Single swaps in a minibinder against Cse2/CasB

The target is Cse2/CasB, a bacterial protein of the type I-E CRISPR system. Its site is a patch of helices and adjoining loops that mixes charged, polar and nonpolar side chains.

Target sequence: MSVELPDFVALRARFESEAFSNGARAELRRLPDMESVALCPALYRLFPGQKPDDRHLRLAFLLPCCKHDAKAKSLGTQLAKAKVSEARVLQVARAHSPLDLIQLRRLLTHAEPAVNWAEFGKTLWYWGDRARRQLVEDYYLAQFPLAKGAQQ

Starting binder, 93 residues: SNIGALFAAHDEQVGAWFAYAASYPRESRNVDRALRRLAREGSAGARRRARELREARERNRLDVIRLGREFFEDYRFLVRVGERDARRARARR

Modelled complex:
Amino acid sequence: MSVELPDFVALRARFESEAFSNGARAELRRLPDMESVALCPALYRLFPGQKPDDRHLRLAFLLPCCKHDAKAKSLGTQLAKAKVSEARVLQVARAHSPLDLIQLRRLLTHAEPAVNWAEFGKTLWYWGDRARRQLVEDYYLAQFPLAKGAQQ
Amino acid sequence: SNIGALFAAHDEQVGAWFAYAASYPRESRNVDRALRRLAREGSAGARRRARELREARERNRLDVIRLGREFFEDYRFLVRVGERDARRARARR
């Protein structure tokens, strides 16, 4: 019951390591949906000795899509910087399970944004309506940067 | 979860996308108006902003087109989910 958060940055580093192998990376990259993740052998190499739950499945499903950058802002901010269209962001935000993460994965595969995995990992761990709303807010605030003194 | 509810949620998403696409002619006219103002200004900054605005409109147009394909793929996925659920229900009898 005490649930320690995974070390999300270390998890992304494990995905990139030689020890994880190109075969395991390919297995994760070709997953078509969330239901298939639990049957993927690479999942159990990401989380050795652990009984994965839905939160671990979400991490594994999105892990291949983004490089880690400790200086990256929130996902929504990074998508605005990458010039991802409103249509794409709103598609993901309006989705419901089981389509929401499929659509998020498509968006991330297309945009290939840099993310801070310490924060993005938490977003996936607590994924739901609040995370989707936060994505939209961060995206539009980055286009209208009121907090940092942008006066245009 | 109930397969009917999943299709209803998908239909809501497609409907929201369609409503967004239907507003596109007005939004495109607003972009044209902004481009005309920037052209009248004529500065290097105005030209740079005009390029950015045209590029953003084109990216959004292309993504609206792509979403139609993706909604079809999502529909097909939900059909497979429904078929799986039906098989499981028969097996329990």

All structures and outcomes here are computed predictions, with no binding measurements behind them. Each candidate makes one swap in the baseline, the best design so far.

The first candidate is A9N, in binder helix 1, where the alanine grazes target H96. Carrying A9N, the binder is predicted to bind far worse than the baseline. No reliable pose emerges, so contacts cannot explain the drop. A9 stays.

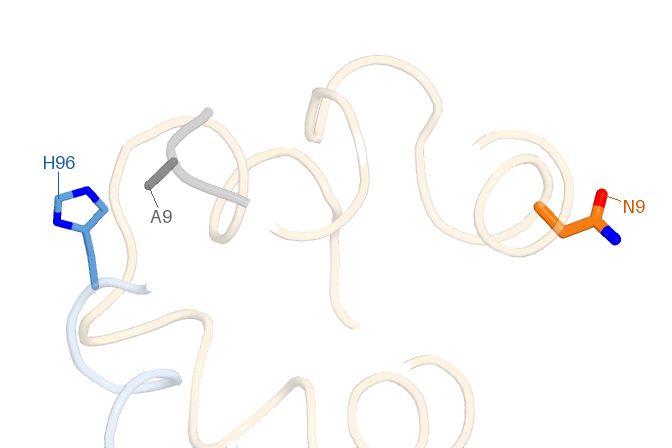
A9N is laid onto the earlier pose near target H96, with the old side chain gray, the new one orange and the target residue blue. Dashes in these pictures mark polar contacts in a single prediction; the text goes by what most predictions agree on, which may be fewer bonds.

L6A shortens a helix 1 leucine that rests against target P98. With L6A included, the binder is expected to fall far below the baseline. The complex is not modelled with confidence; perhaps this particular sequence relies on the leucine to settle against the target. L6 stays.

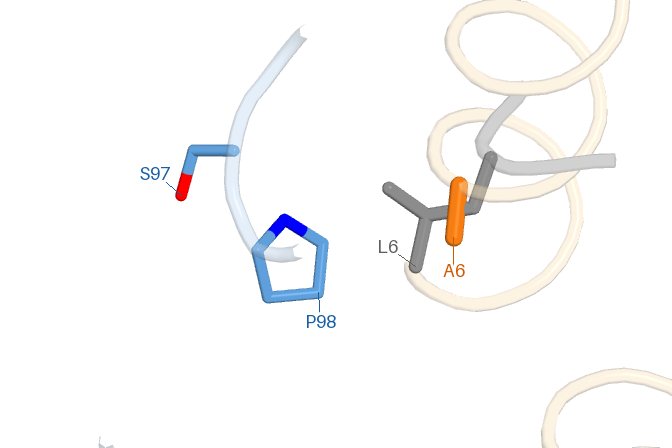
L6A is overlaid on the earlier pose beside target S97 and P98.

R66D reverses a charge in helix 2, where the arginine sits near the likewise positive target R88. The binder with R66D is predicted to outbind the baseline. The aspartate only brushes target R88, so the gain probably comes from removing repulsion more than from forming a new pair. R66D enters the baseline.

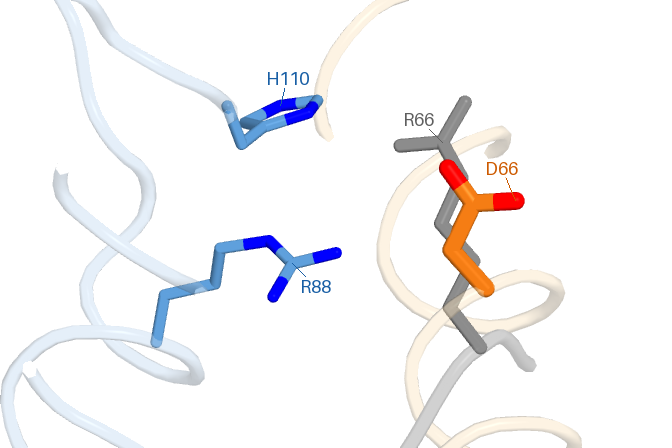
R66D is shown with target R88 and H110.

D66P replaces that aspartate, at the edge of target R88, with proline. In our computational screen, D66P is predicted to weaken binding greatly. It yields no dependable pose. Proline lacks the backbone amide hydrogen that a helix uses for bonding, so it likely distorts helix 2. D66 stays.

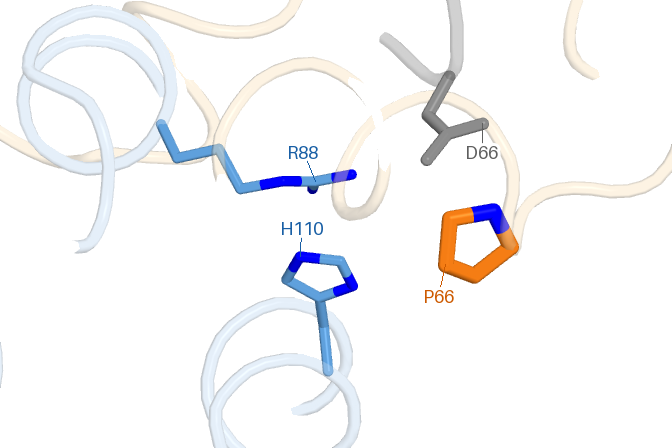
D66P is laid onto the earlier pose near target R88 and H110.

N60S changes a helix 2 asparagine in glancing contact with target S85. Carrying N60S, the binder is predicted to bind about as well as the baseline. The serine has no lasting target contact, and binder D63 stops packing against target S85. Position 60 seems to contribute little, and the swap is not kept.

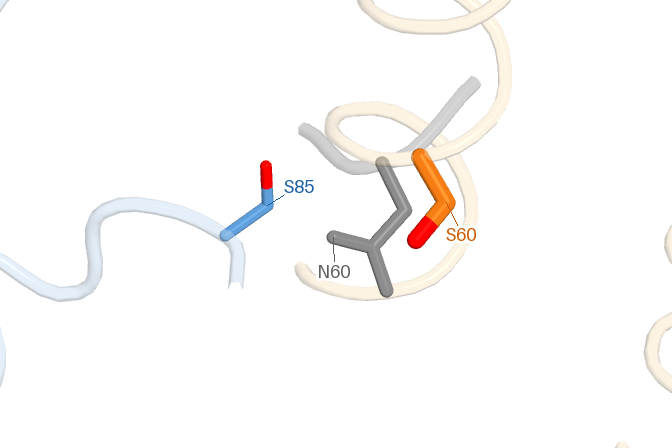
N60S is shown beside target S85.

F71L trades a helix 2 ring that lies against target Q91 for a smaller nonpolar side chain. With F71L included, the binder is expected to outbind the baseline by a wide margin. The leucine hardly reaches target Q91. Binder Q13 and A16 lose their packing against target A95 and R94, respectively, and binder R59 loses a hydrogen bond to the backbone of target K83. These losses do not explain the gain, though less bulk may let the helices sit more comfortably. F71L joins R66D in the baseline.

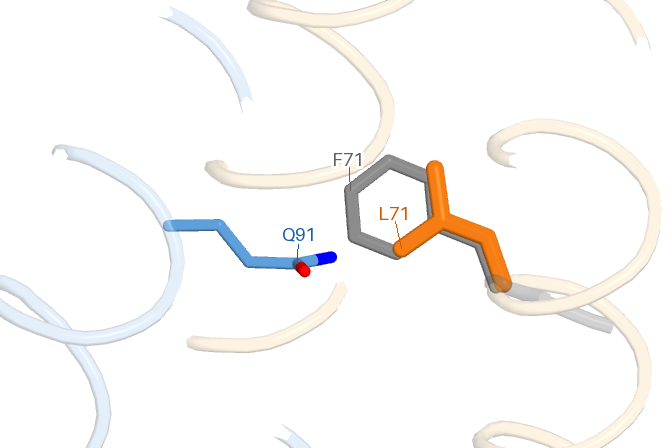
F71L is shown beside target Q91.

D63T alters a helix 2 aspartate that hydrogen-bonds to target S85 and both packs and forms a salt bridge with target R88. The binder with D63T is predicted to underperform the baseline badly. No trustworthy pose is found. Neutral threonine cannot keep the salt bridge, which is a likely cause. D63 stays.

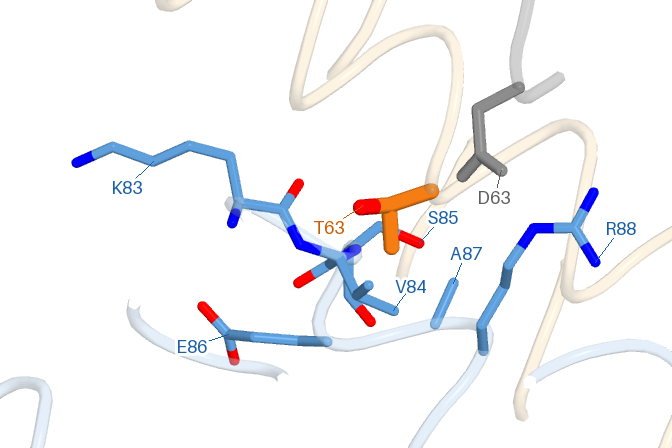
D63T is overlaid on the earlier pose with target K83, V84, S85, E86, A87 and R88.

L67V shortens a helix 2 leucine that leans on target R88. In our computational screen, L67V is predicted to weaken binding sharply. Yet the valine packs against target A87, R88 and Q91, while binder A16, Y20 and D63 gain packing with target R94, E86 and S85, respectively. The added contacts do not account for the result; valine's branching near the backbone may suit the helix poorly. L67 stays.

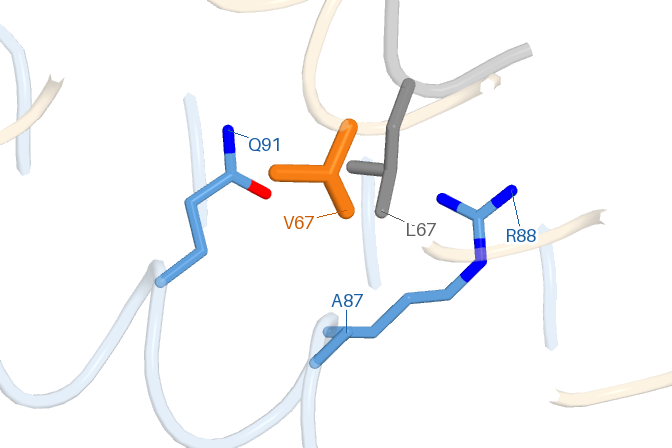
L67V is shown with target A87, R88 and Q91.

Y20Q replaces a helix 1 tyrosine that sits against target A87. Carrying Y20Q, the binder is predicted to bind worse than the baseline. Glutamine still meets target A87, binder Q13 gains packing with target R94 and A95, and binder A16 with target R94. A broad ring may cover the small nonpolar alanine better than a flexible amide does. Y20 stays.

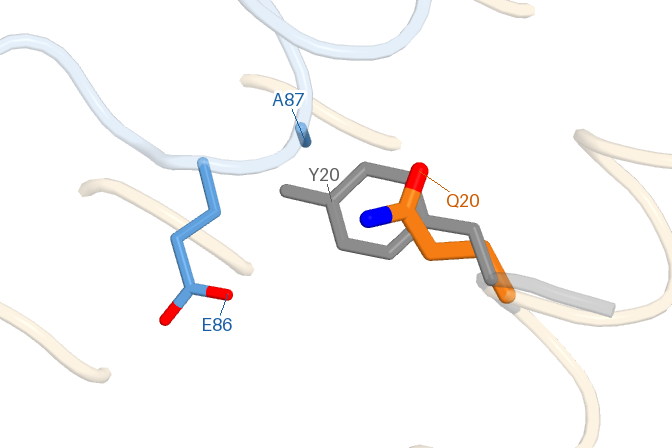
Y20Q is shown near target E86 and A87, with the old binder laid onto the new pose.

F77N puts a small polar residue in helix 2 where phenylalanine nestles among target D33, P98, L99 and I102. With F77N included, the binder is expected to trail far behind the baseline. Its placement becomes uncertain, probably because asparagine cannot fill this largely hydrophobic patch. F77 stays.

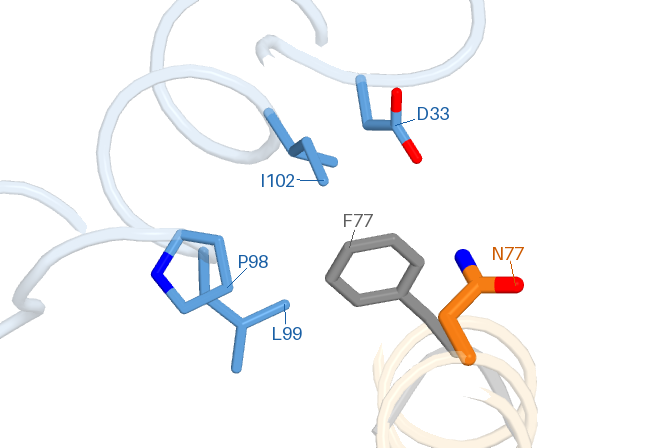
F77N is laid onto the earlier pose among target D33, P98, L99 and I102.

L6A comes up again, now alongside R66D and F71L, with the leucine still resting on target P98. The binder with L6A is predicted to outbind the baseline. The alanine skims target H96, S97 and P98, while binder A5, Q13 and L78 gain packing with target H96, Q91 and P98, respectively. In this background, a smaller side chain may let other residues move closer. The reversal cannot be assigned to either earlier swap alone. L6A is carried forward.

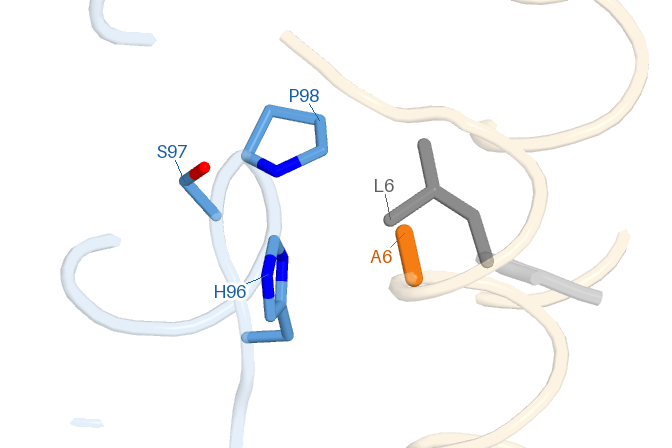
L6A is shown with target H96, S97 and P98.

D74Q neutralizes a helix 2 aspartate that packs against target L99, hydrogen-bonds to target Q103 and forms a salt bridge with target R106. In our computational screen, D74Q is predicted to weaken binding severely. No convincing pose remains. Losing the charge and lengthening the side chain probably upset this network. D74 stays.

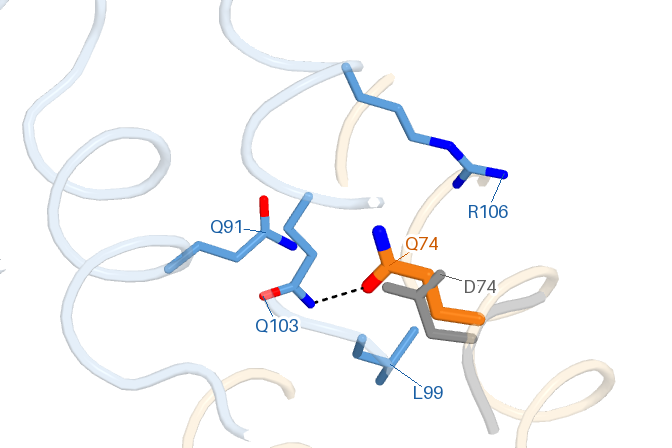
D74Q is overlaid on the earlier pose with target Q91, L99, Q103 and R106.

A9N is repeated on the current baseline, where the alanine lightly touches target R94 and H96. Carrying A9N, the binder is predicted to bind much like the baseline. The asparagine hydrogen-bonds to the backbone of both residues and packs against target A95 and H96. Binder H10 gains packing with target L99, while binder A5 loses it with target H96. Gains and losses may cancel in a background that tolerates the swap better than the start does. A9 stays.

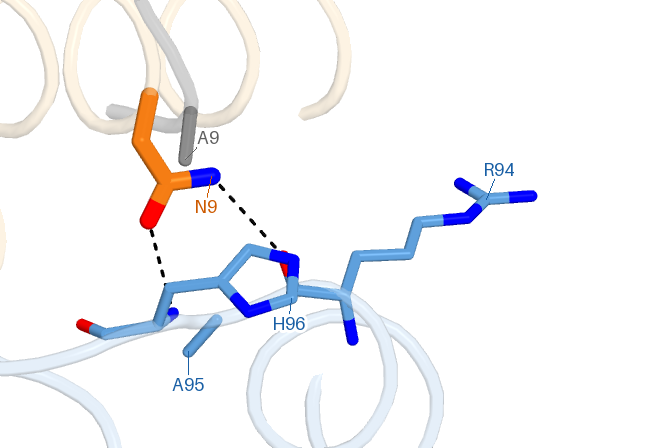
A9N is shown with target R94, A95 and H96.

R84Y replaces a helix 2 arginine that forms a salt bridge with target E35. As long as R84Y is included, the binder is expected to bind far more weakly than the baseline. The tyrosine finds no stable partner on the target, and the binder's own R88 also loses its bridge to target E35. The missing charge pairing is the likely cost. R84 stays.

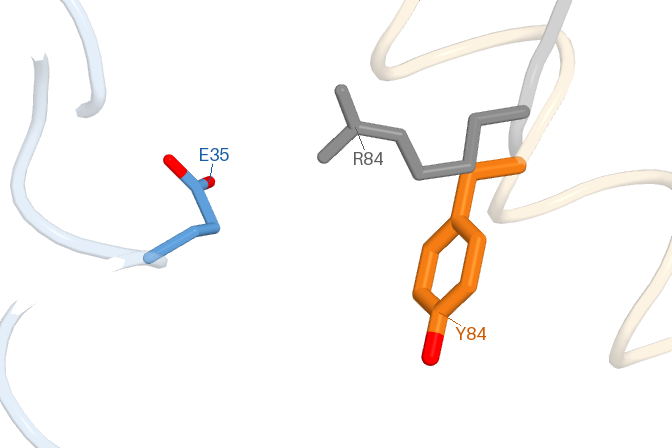
R84Y is shown beside target E35.

N2D adds a negative charge in a binder loop, where the asparagine just reaches target H96. The binder with N2D is predicted to roughly match the baseline. The aspartate makes the same faint contact, suggesting a peripheral position. The swap is not kept.

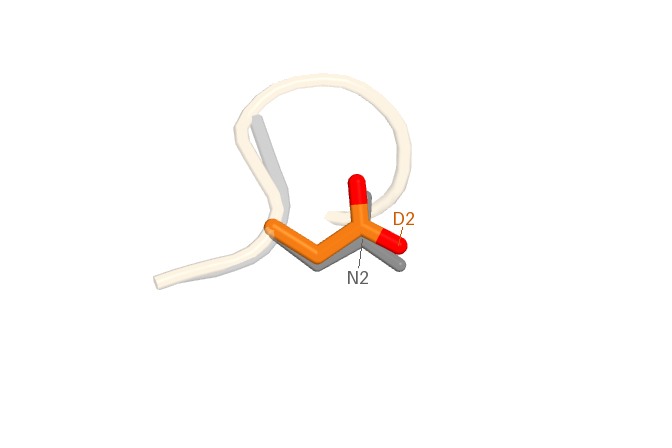
N2D is shown with no target residue near enough to draw.

The best design overall carries L6A, R66D and F71L. It is predicted to bind far better than the start, and its interface is modelled with confidence.

Final sequence: SNIGAAFAAHDEQVGAWFAYAASYPRESRNVDRALRRLAREGSAGARRRARELREARERNRLDVIDLGRELFEDYRFLVRVGERDARRARARR

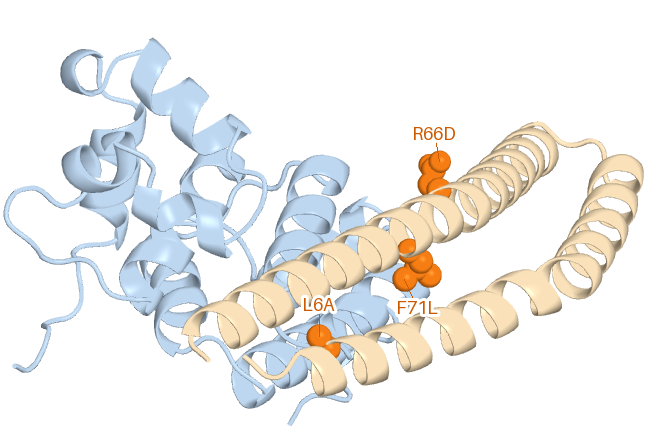
The whole final complex shows the target in pale blue, the binder in pale orange and the side chains that differ from the start as orange spheres.

Against this target, the predictions favor a binder whose helix 2 complements the site's charges. Acidic binder residues D63, E70 and D74 face target R88 and R106, while binder R84 and R88 pair with target E35. The case for binder E70 and R88 rests on modelled contacts alone, as does that for binder Q13, which hydrogen-bonds to target Q91 and Q103. For packing, the predictions favor a large hydrophobic ring at binder position 77 against target P98, L99 and I102, leucine at 67, and tyrosine at 20 over target A87.

They also prefer leucine to phenylalanine at binder position 71 and, with D66 and L71 in place, alanine at 6. They disfavor a positive charge at 66 beside target R88, proline at that same helical position, and neutral replacements at 63, 74 or 84. Extra contacts do not by themselves mean stronger predicted binding, and a swap that fares poorly in one background can fare differently in another.